Mutating an antibody Fv against a SpoVT-AbrB domain-containing protein

The target was a SpoVT-AbrB domain-containing protein from Bacillaceae: MSQTKELRRIRKSGHLTIPKSIREQLDISDGDVLMIMEQPLGLVMKPINEEHIFNESIVSNNGKVNIPIEIRRNLNINEETHFSVRLDMEKSAVVLEILEEEIG

The starting Fv, with VH and VL each numbered sequentially: VH: EVQLVESGGGLVQPGGSLRLSCAASGFTFSDYGMNWVRQAPGKGLEWVSWIRGRINPIYYADSVKGRFTISRDNAKNSLSLQMNSLRDEDTAVYYCARAAKIDGTLTIDVWGQGTTVTVSS VL: DIQMTQSPSSVSASVGDRVTITCRASQGISNDLAWYQQKPGKAPKFLIYAASRLASGVPSRFSGSGSGTDFTLTISSLQPEDFATYYCLQSWHIPFTFGGGTKVEIK

The two are predicted to dock like this:
Amino acid sequence: MSQTKELRRIRKSGHLTIPKSIREQLDISDGDVLMIMEQPLGLVMKPINEEHIFNESIVSNNGKVNIPIEIRRNLNINEETHFSVRLDMEKSAVVLEILEEEIG
Amino acid sequence: EVQLVESGGGLVQPGGSLRLSCAASGFTFSDYGMNWVRQAPGKGLEWVSWIRGRINPIYYADSVKGRFTISRDNAKNSLSLQMNSLRDEDTAVYYCARAAKIDGTLTIDVWGQGTTVTVSS
Amino acid sequence: DIQMTQSPSSVSASVGDRVTITCRASQGISNDLAWYQQKPGKAPKFLIYAASRLASGVPSRFSGSGSGTDFTLTISSLQPEDFATYYCLQSWHIPFTFGGGTKVEIK
Repeated sequence: MSQTKELRRIRKSGHLTIPKSIREQLDISDGDVLMIMEQPLGLVMKPINEEHIFNESIVSNNGKVNIPIEIRRNLNINEETHFSVRLDMEKSAVVLEILEEEIG
Repeated sequence: EVQLVESGGGLVQPGGSLRLSCAASGFTFSDYGMNWVRQAPGKGLEWVSWIRGRINPIYYADSVKGRFTISRDNAKNSLSLQMNSLRDEDTAVYYCARAAKIDGTLTIDVWGQGTTVTVSS
Repeated sequence: DIQMTQSPSSVSASVGDRVTITCRASQGISNDLAWYQQKPGKAPKFLIYAASRLASGVPSRFSGSGSGTDFTLTISSLQPEDFATYYCLQSWHIPFTFGGGTKVEIK
């Protein structure tokens, strides 16, 4: 069981790769649809198992998932943005937190 | 000890402006997200706004979006709320509130004592 | 927006009674639910986070349970200092939303 946070950054296309270890633990496969939820510290991605009002993205080749452009605008996500990506088994979710950078 | 002290409340006419301040002490201010929460007389709590650091999003309740501006000065350990185009329904006690990440969950853990804003003709 | 429906709106109780307050979310919020106690003229006081975990210094007579949409706060044996209004808060999605409150009054 991994307790590690993995670092990822968003690609120019708006895609971010979910680490393979996390995909395996949540049984996430290419072609699956994930619910994407904006949060104050970042965002959450989780498999759909109930009716919801949030965005969706399809898992593409090698675990790539698009972060919807509306969310990228709201969170000021760009090519230099780094995420701490972790598994939350209690929530059955991938939790992405934006790493805050020192401004100097 | 952790403290949040609000100031700047008062009586203001509809359409007027007011700026609230919150002085923080007893913790590393820049490490925490900050909120404004308000409570109209005899009513429940209503979340107003959120701010975290310099690169993270600012959020507002729909009822205040476009009229209120949250900001912070991490060097002075202060949080501010600029309130413009005030309405009768903005009358409330305004609380400064700290958020903390506890066990992976974001929650409001510290409240100030509040400052009262009255919008009246 | 996620609406939080809190019930009852008030309850009259005696010292020693068990009091149960419920909070229902319009959508699943996992366990991102906190409870607060507020006495007249005072700021809210942090009681419970993550649906069931007690904040520091909160007496063990307070407990919380639930996940998803249905949550409860229980006071196992009501004390004089527990007469107050209680609020739930969801922090799962912006905007954060509070329940309407439950006033616990002396019978």

Every structure and binding outcome here came from computational prediction, not measurement.

The first mutant was VH K101W + VL W92I. VH Lys101 had formed a salt bridge with target Glu97, while VL Trp92 lay against target Met37, Val44 and Lys91 and hydrogen-bonded to Gln39 through its backbone. Under this pair, predicted interaction with the target was strongly disfavoured relative to the starting baseline. No reliable pose emerged. Losing either the charge pair or the broad aromatic surface could have been responsible.

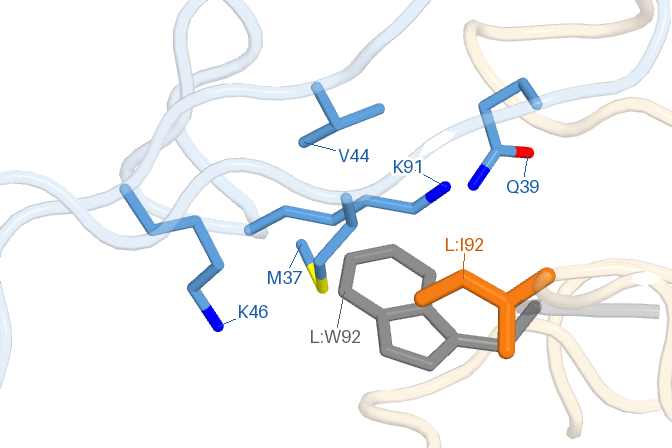
VL W92I near target Met37, Val44 and Lys91, with the old side chain gray, the new one orange and target residues blue. Each close-up shows one of several predicted models, with close polar atoms joined by dashes; the text goes by what most predictions agree on, which may be fewer bonds.

VL I94D + F96Y changed two CDR-L3 residues that rested on target Pro40. The predicted consequence was that binding worsened sharply. The complex could not be modelled confidently, but a charge and a hydroxyl plausibly suited the nonpolar proline ring poorly.

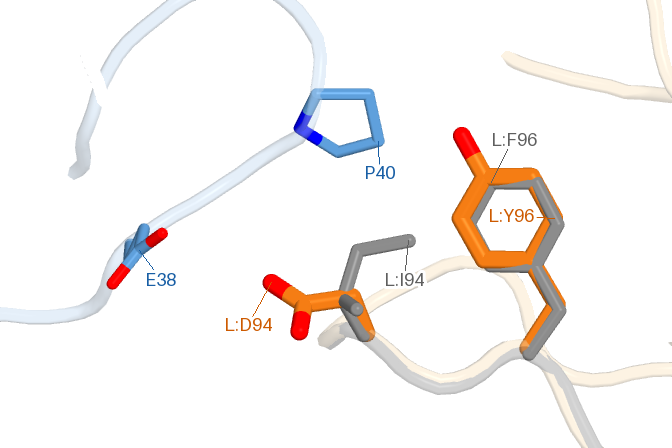
VL I94D + F96Y laid onto the baseline pose, beside target Glu38 and Pro40.

In VH R54E + T105W, the original arginine only grazed target Glu100, and the threonine only grazed target Lys91. Predicted binding was far worse than the baseline's, with no dependable pose. The target's acidic Glu100 to Glu102 stretch may have repelled the glutamate, or the tryptophan may have been too bulky.

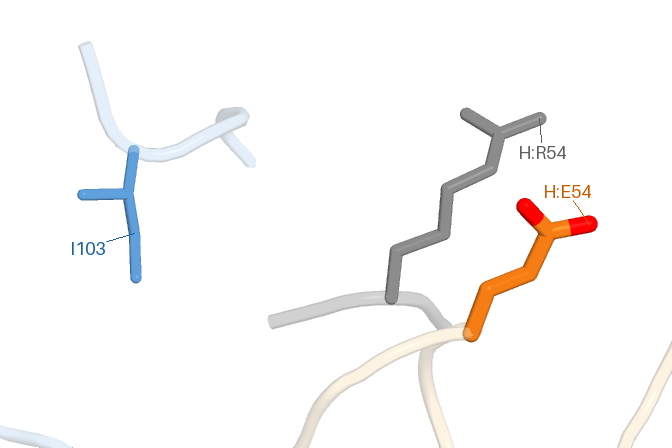
VH R54E with target Ile103.

VH G53R + R54Y altered neighbouring CDR-H2 residues, both in faint contact with target Glu100. According to the prediction, it made the binder much worse at holding the target. Its placement was uncertain, and such light contacts explained little, though the loop may have needed glycine's flexibility.

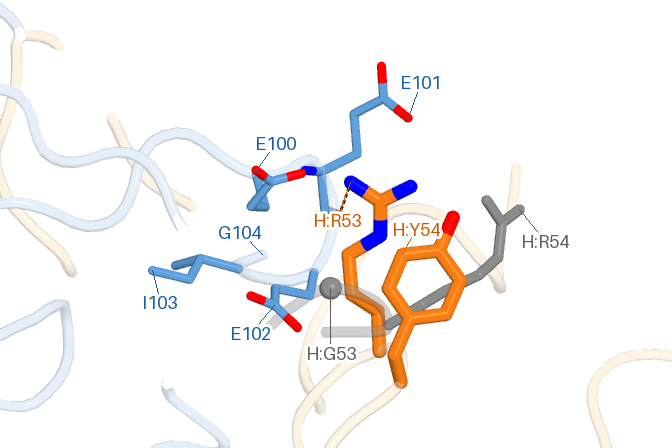
VH G53R + R54Y beside target residues Glu100 to Gly104.

VH N56W + Y59H replaced an asparagine with no consistent partner and a tyrosine that leaned on and hydrogen-bonded to target Glu38. Predicted affinity was severely compromised, and no trustworthy pose remained. Both a disrupted Glu38 bond and crowding by the tryptophan were possible causes.

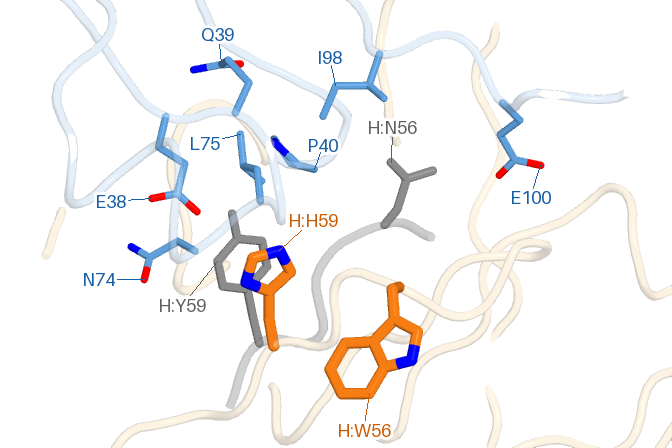
VH N56W + Y59H among target Glu38, Asn74, Leu75 and Ile98.

VH N56R + Y59F changed the same pair, this time deleting the tyrosine hydroxyl that could bond to target Glu38. Computed affinity stood below the baseline's, again without a reliable pose. The drop was milder than with tryptophan and histidine, perhaps because the six-membered ring survived, but VH position 56 differed too.

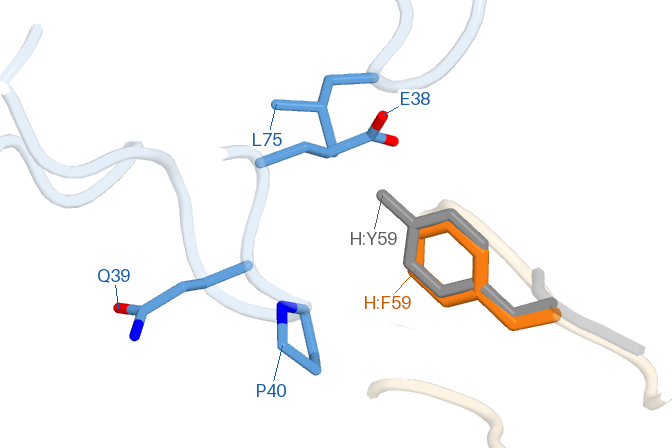
VH Y59F near target Glu38, Pro40 and Leu75.

VH G33L + P57I replaced a CDR-H1 glycine that made no lasting contact and a CDR-H2 proline that sat against target Leu75. With these mutations, predicted interaction was favoured, and the mutant became the baseline. VH Leu33 reached target Pro40, and VH Ile57 spanned target Leu75 and Ile98. Nearby, VH Arg52 gained a hydrogen bond to the target's Pro40 backbone and the VH Asn56 backbone gained one to target Asn76, while VH Tyr59 stopped leaning on Glu38. Fuller coverage of nonpolar surface probably helped, though neither mutation was tested alone.

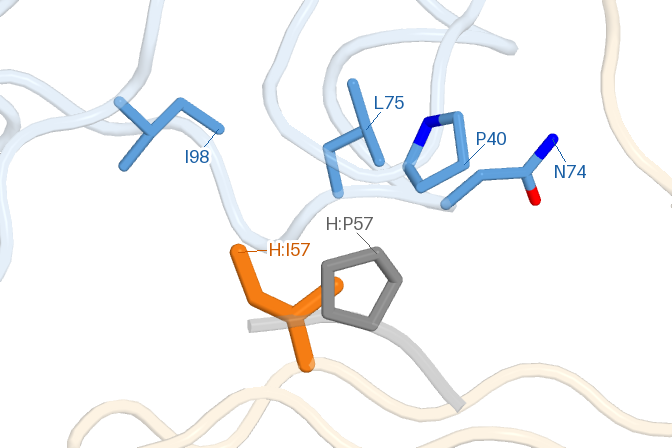
VH P57I with target Leu75 and Ile98.

Next came VH R52Y + VL F96N. The arginine had hydrogen-bonded to the target backbone at Pro40, Leu41 and Ile98 and paired with Glu100, and the phenylalanine had covered Pro40. In the prediction, binding held about steady, so the baseline stayed. VH Tyr52 lay against target Leu41 and hydrogen-bonded to Glu100, while VL Asn96 scarcely reached Pro40. New hydrogen bonds from VL Asp32 and the VL Ser91 backbone to target Gln39 may have offset the losses.

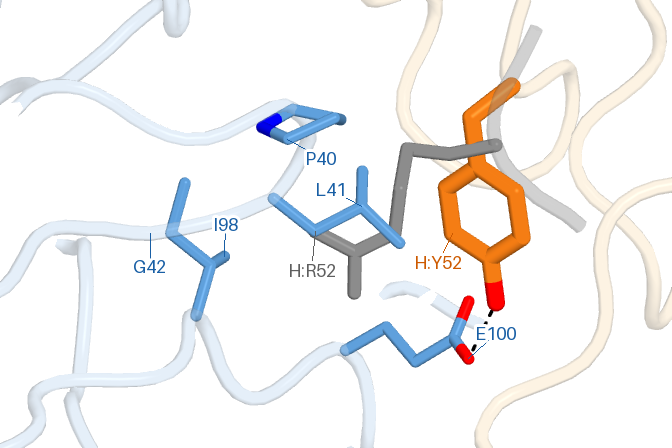
VH R52Y among target Pro40, Leu41, Ile98 and Glu100.

VL I94V shortened a side chain lying along target Glu38, Gln39 and Pro40. Modelled binding was on par with the baseline's, and isoleucine was retained. Valine touched the same residues, suggesting that the extra carbon mattered little.

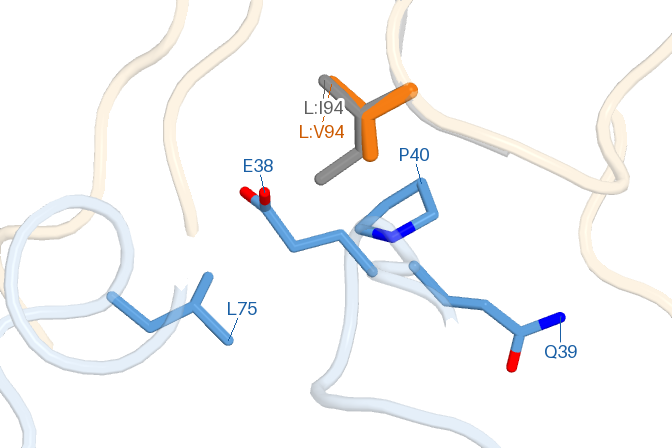
VL I94V beside target Glu38, Gln39 and Pro40.

VH W50K + R54H removed a tryptophan resting on target Pro40 and an arginine that by now formed a salt bridge and a backbone hydrogen bond with target Glu100. The prediction had the binder far less able to hold the target, with no credible pose. Placing a charged lysine where an aromatic ring had met proline seemed costly, although the histidine may have contributed.

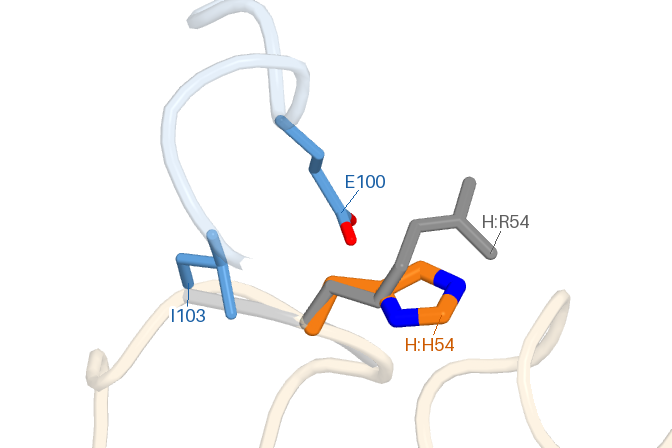
VH R54H near target Glu100 and Ile103.

In VH Y59K + VL D32S, the tyrosine had been touching target Asn74, and the aspartate had been paired with target Lys91. Expected affinity was badly compromised. No pose was firm enough to interpret, leaving the lost ring and the lost negative charge as equally tentative explanations.

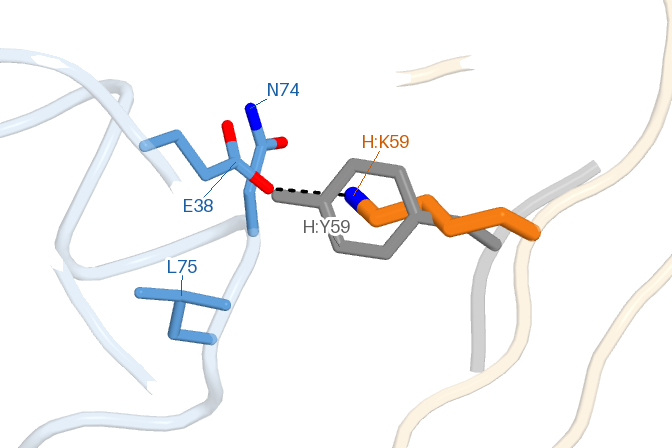
VH Y59K with target Glu38, Asn74 and Leu75.

VH T105Y enlarged the CDR-H3 threonine that just brushed target Lys91. Predicted affinity stood above the baseline's, and the mutation was carried forward. The tyrosine settled against Lys91, and VL Ser30 gained a hydrogen bond to that lysine, although VH contacts with target Leu41 and Ile98 thinned. A ring lying along lysine's hydrocarbon stem could explain the gain. The earlier tryptophan here was larger and came with VH R54E, so it was no clean test of an aromatic.

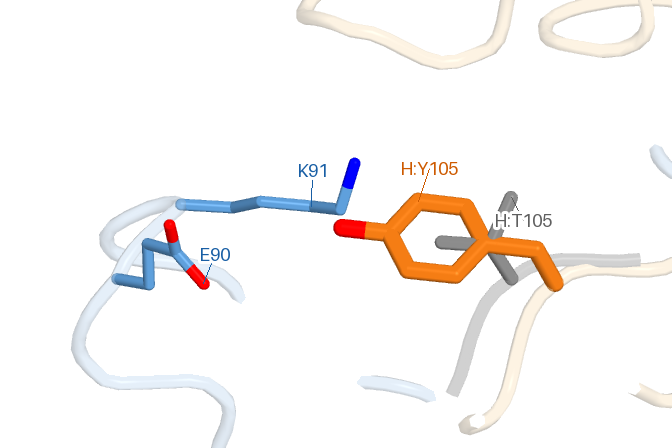
VH T105Y beside target Glu90 and Lys91.

VL N31P replaced a CDR-L1 asparagine hydrogen-bonded to target Lys91. Under this mutation, modelled interaction was heavily disfavoured. The proline only skimmed target Glu90 and Lys91, while VH Tyr105 came off Lys91 and VL Ile2 came off target Phe54. Proline cannot donate a hydrogen bond, and its constrained backbone may also have distorted the loop.

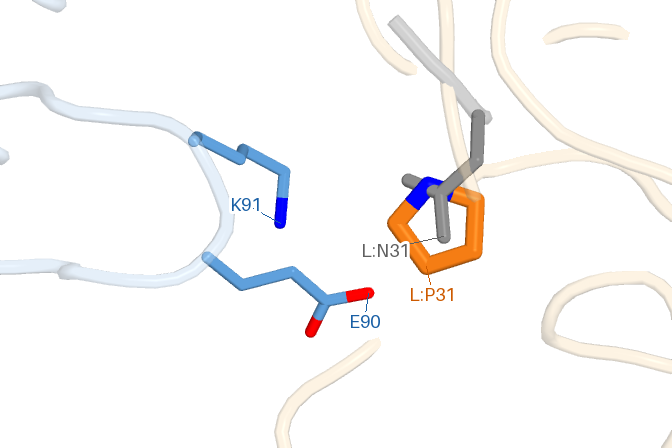
VL N31P beside target Glu90 and Lys91.

VH G104D + VL F96L changed a CDR-H3 glycine without a regular partner and the phenylalanine on target Pro40. The computed result was that binding improved, making this the new baseline. VH Asp104 formed a salt bridge with target Arg86, and VL Leu96 kept the Pro40 contact. At target Glu100, VH Ile55 gained a backbone hydrogen bond as VH Arg54 lost its salt bridge. The new charge pair was a plausible benefit, but its share could not be separated from the leucine's.

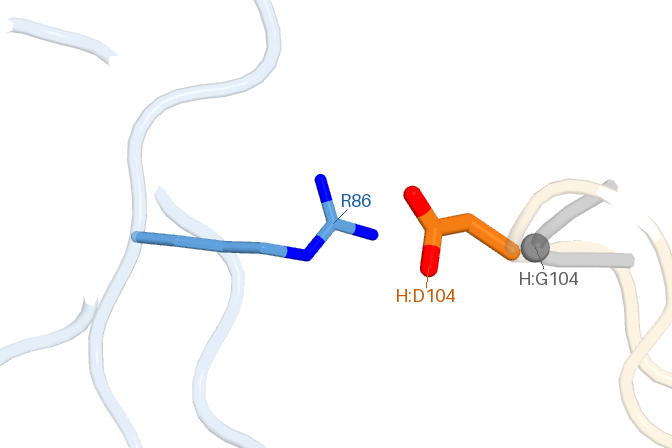
VH G104D with target Arg86.

VH L33N + D104N put amides in place of the leucine on target Pro40 and the aspartate paired with target Arg86. Predicted binding was worse than the baseline's. VH Asn33 left Pro40 and hardly met target Leu41, while VH Asn104 stayed against Arg86 without the salt bridge. Either loss could have outweighed the hydrogen bonds gained elsewhere, to target Glu38 and Glu90.

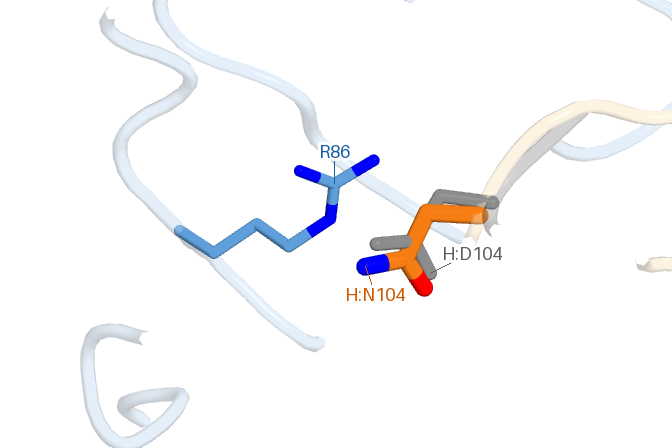
VH D104N with target Arg86.

VL H93F replaced a histidine that nestled against target Met37, Glu38 and Phe54 and hydrogen-bonded to the Glu38 backbone. According to the prediction, it left the binder far worse at holding the target. Phenylalanine kept only the Met37 contact, and VL Ile2 also lost target Phe54. The site apparently needed a ring capable of hydrogen bonding, which phenylalanine could not supply.

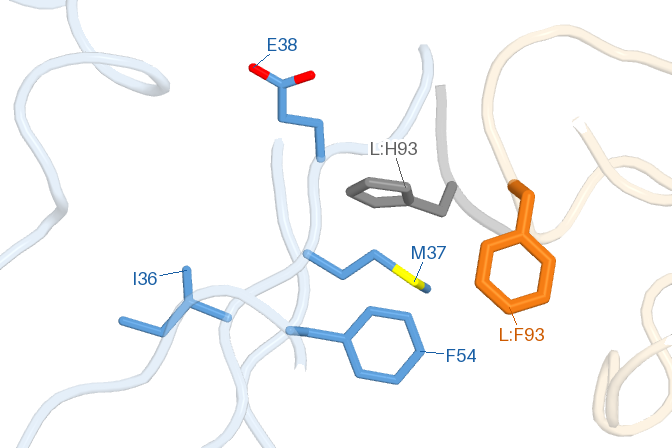
VL H93F among target Met37, Glu38 and Phe54.

The best design carried VH G33L + P57I + G104D + T105Y and VL F96L, and was predicted to bind far better than the start: VH: EVQLVESGGGLVQPGGSLRLSCAASGFTFSDYLMNWVRQAPGKGLEWVSWIRGRINIIYYADSVKGRFTISRDNAKNSLSLQMNSLRDEDTAVYYCARAAKIDDYLTIDVWGQGTTVTVSS VL: DIQMTQSPSSVSASVGDRVTITCRASQGISNDLAWYQQKPGKAPKFLIYAASRLASGVPSRFSGSGSGTDFTLTISSLQPEDFATYYCLQSWHIPLTFGGGTKVEIK

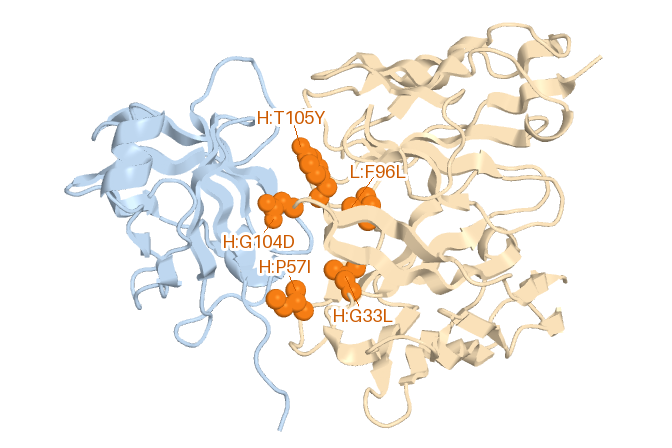
The whole final complex, with the target pale blue, the binder pale orange and side chains that differ from the start as orange spheres.

Overall, the predictions favoured nonpolar cover for target Pro40 and Leu41, supplied by VH Leu33, Trp50 and Leu106 and by VL Leu96 and Ile94, where valine also served. They favoured aliphatic VH Ile57 against target Leu75 and Ile98, and acidic VH Asp104 opposite target Arg86, though each arrived with a second mutation. Tyrosine at VH 105 helped on its own, even though its contact with target Lys91 was not evident in the final model.

The best models also kept aromatic VL Trp92 on target Met37 and Val44, hydrogen-bonding VL His93 at the target's Glu38 backbone, and polar VL Asn31 at target Lys91. Basic VH Lys101 and Arg52 faced target Glu97 and Glu100 respectively, although VH R52Y was tolerated alongside VL F96N.

The clearest things to avoid were proline at VL 31 and phenylalanine at VL 93. Less directly, the paired mutants argued against putting charges beside target Pro40, and against replacing VH Arg54, VH Tyr59 or VL Asp32.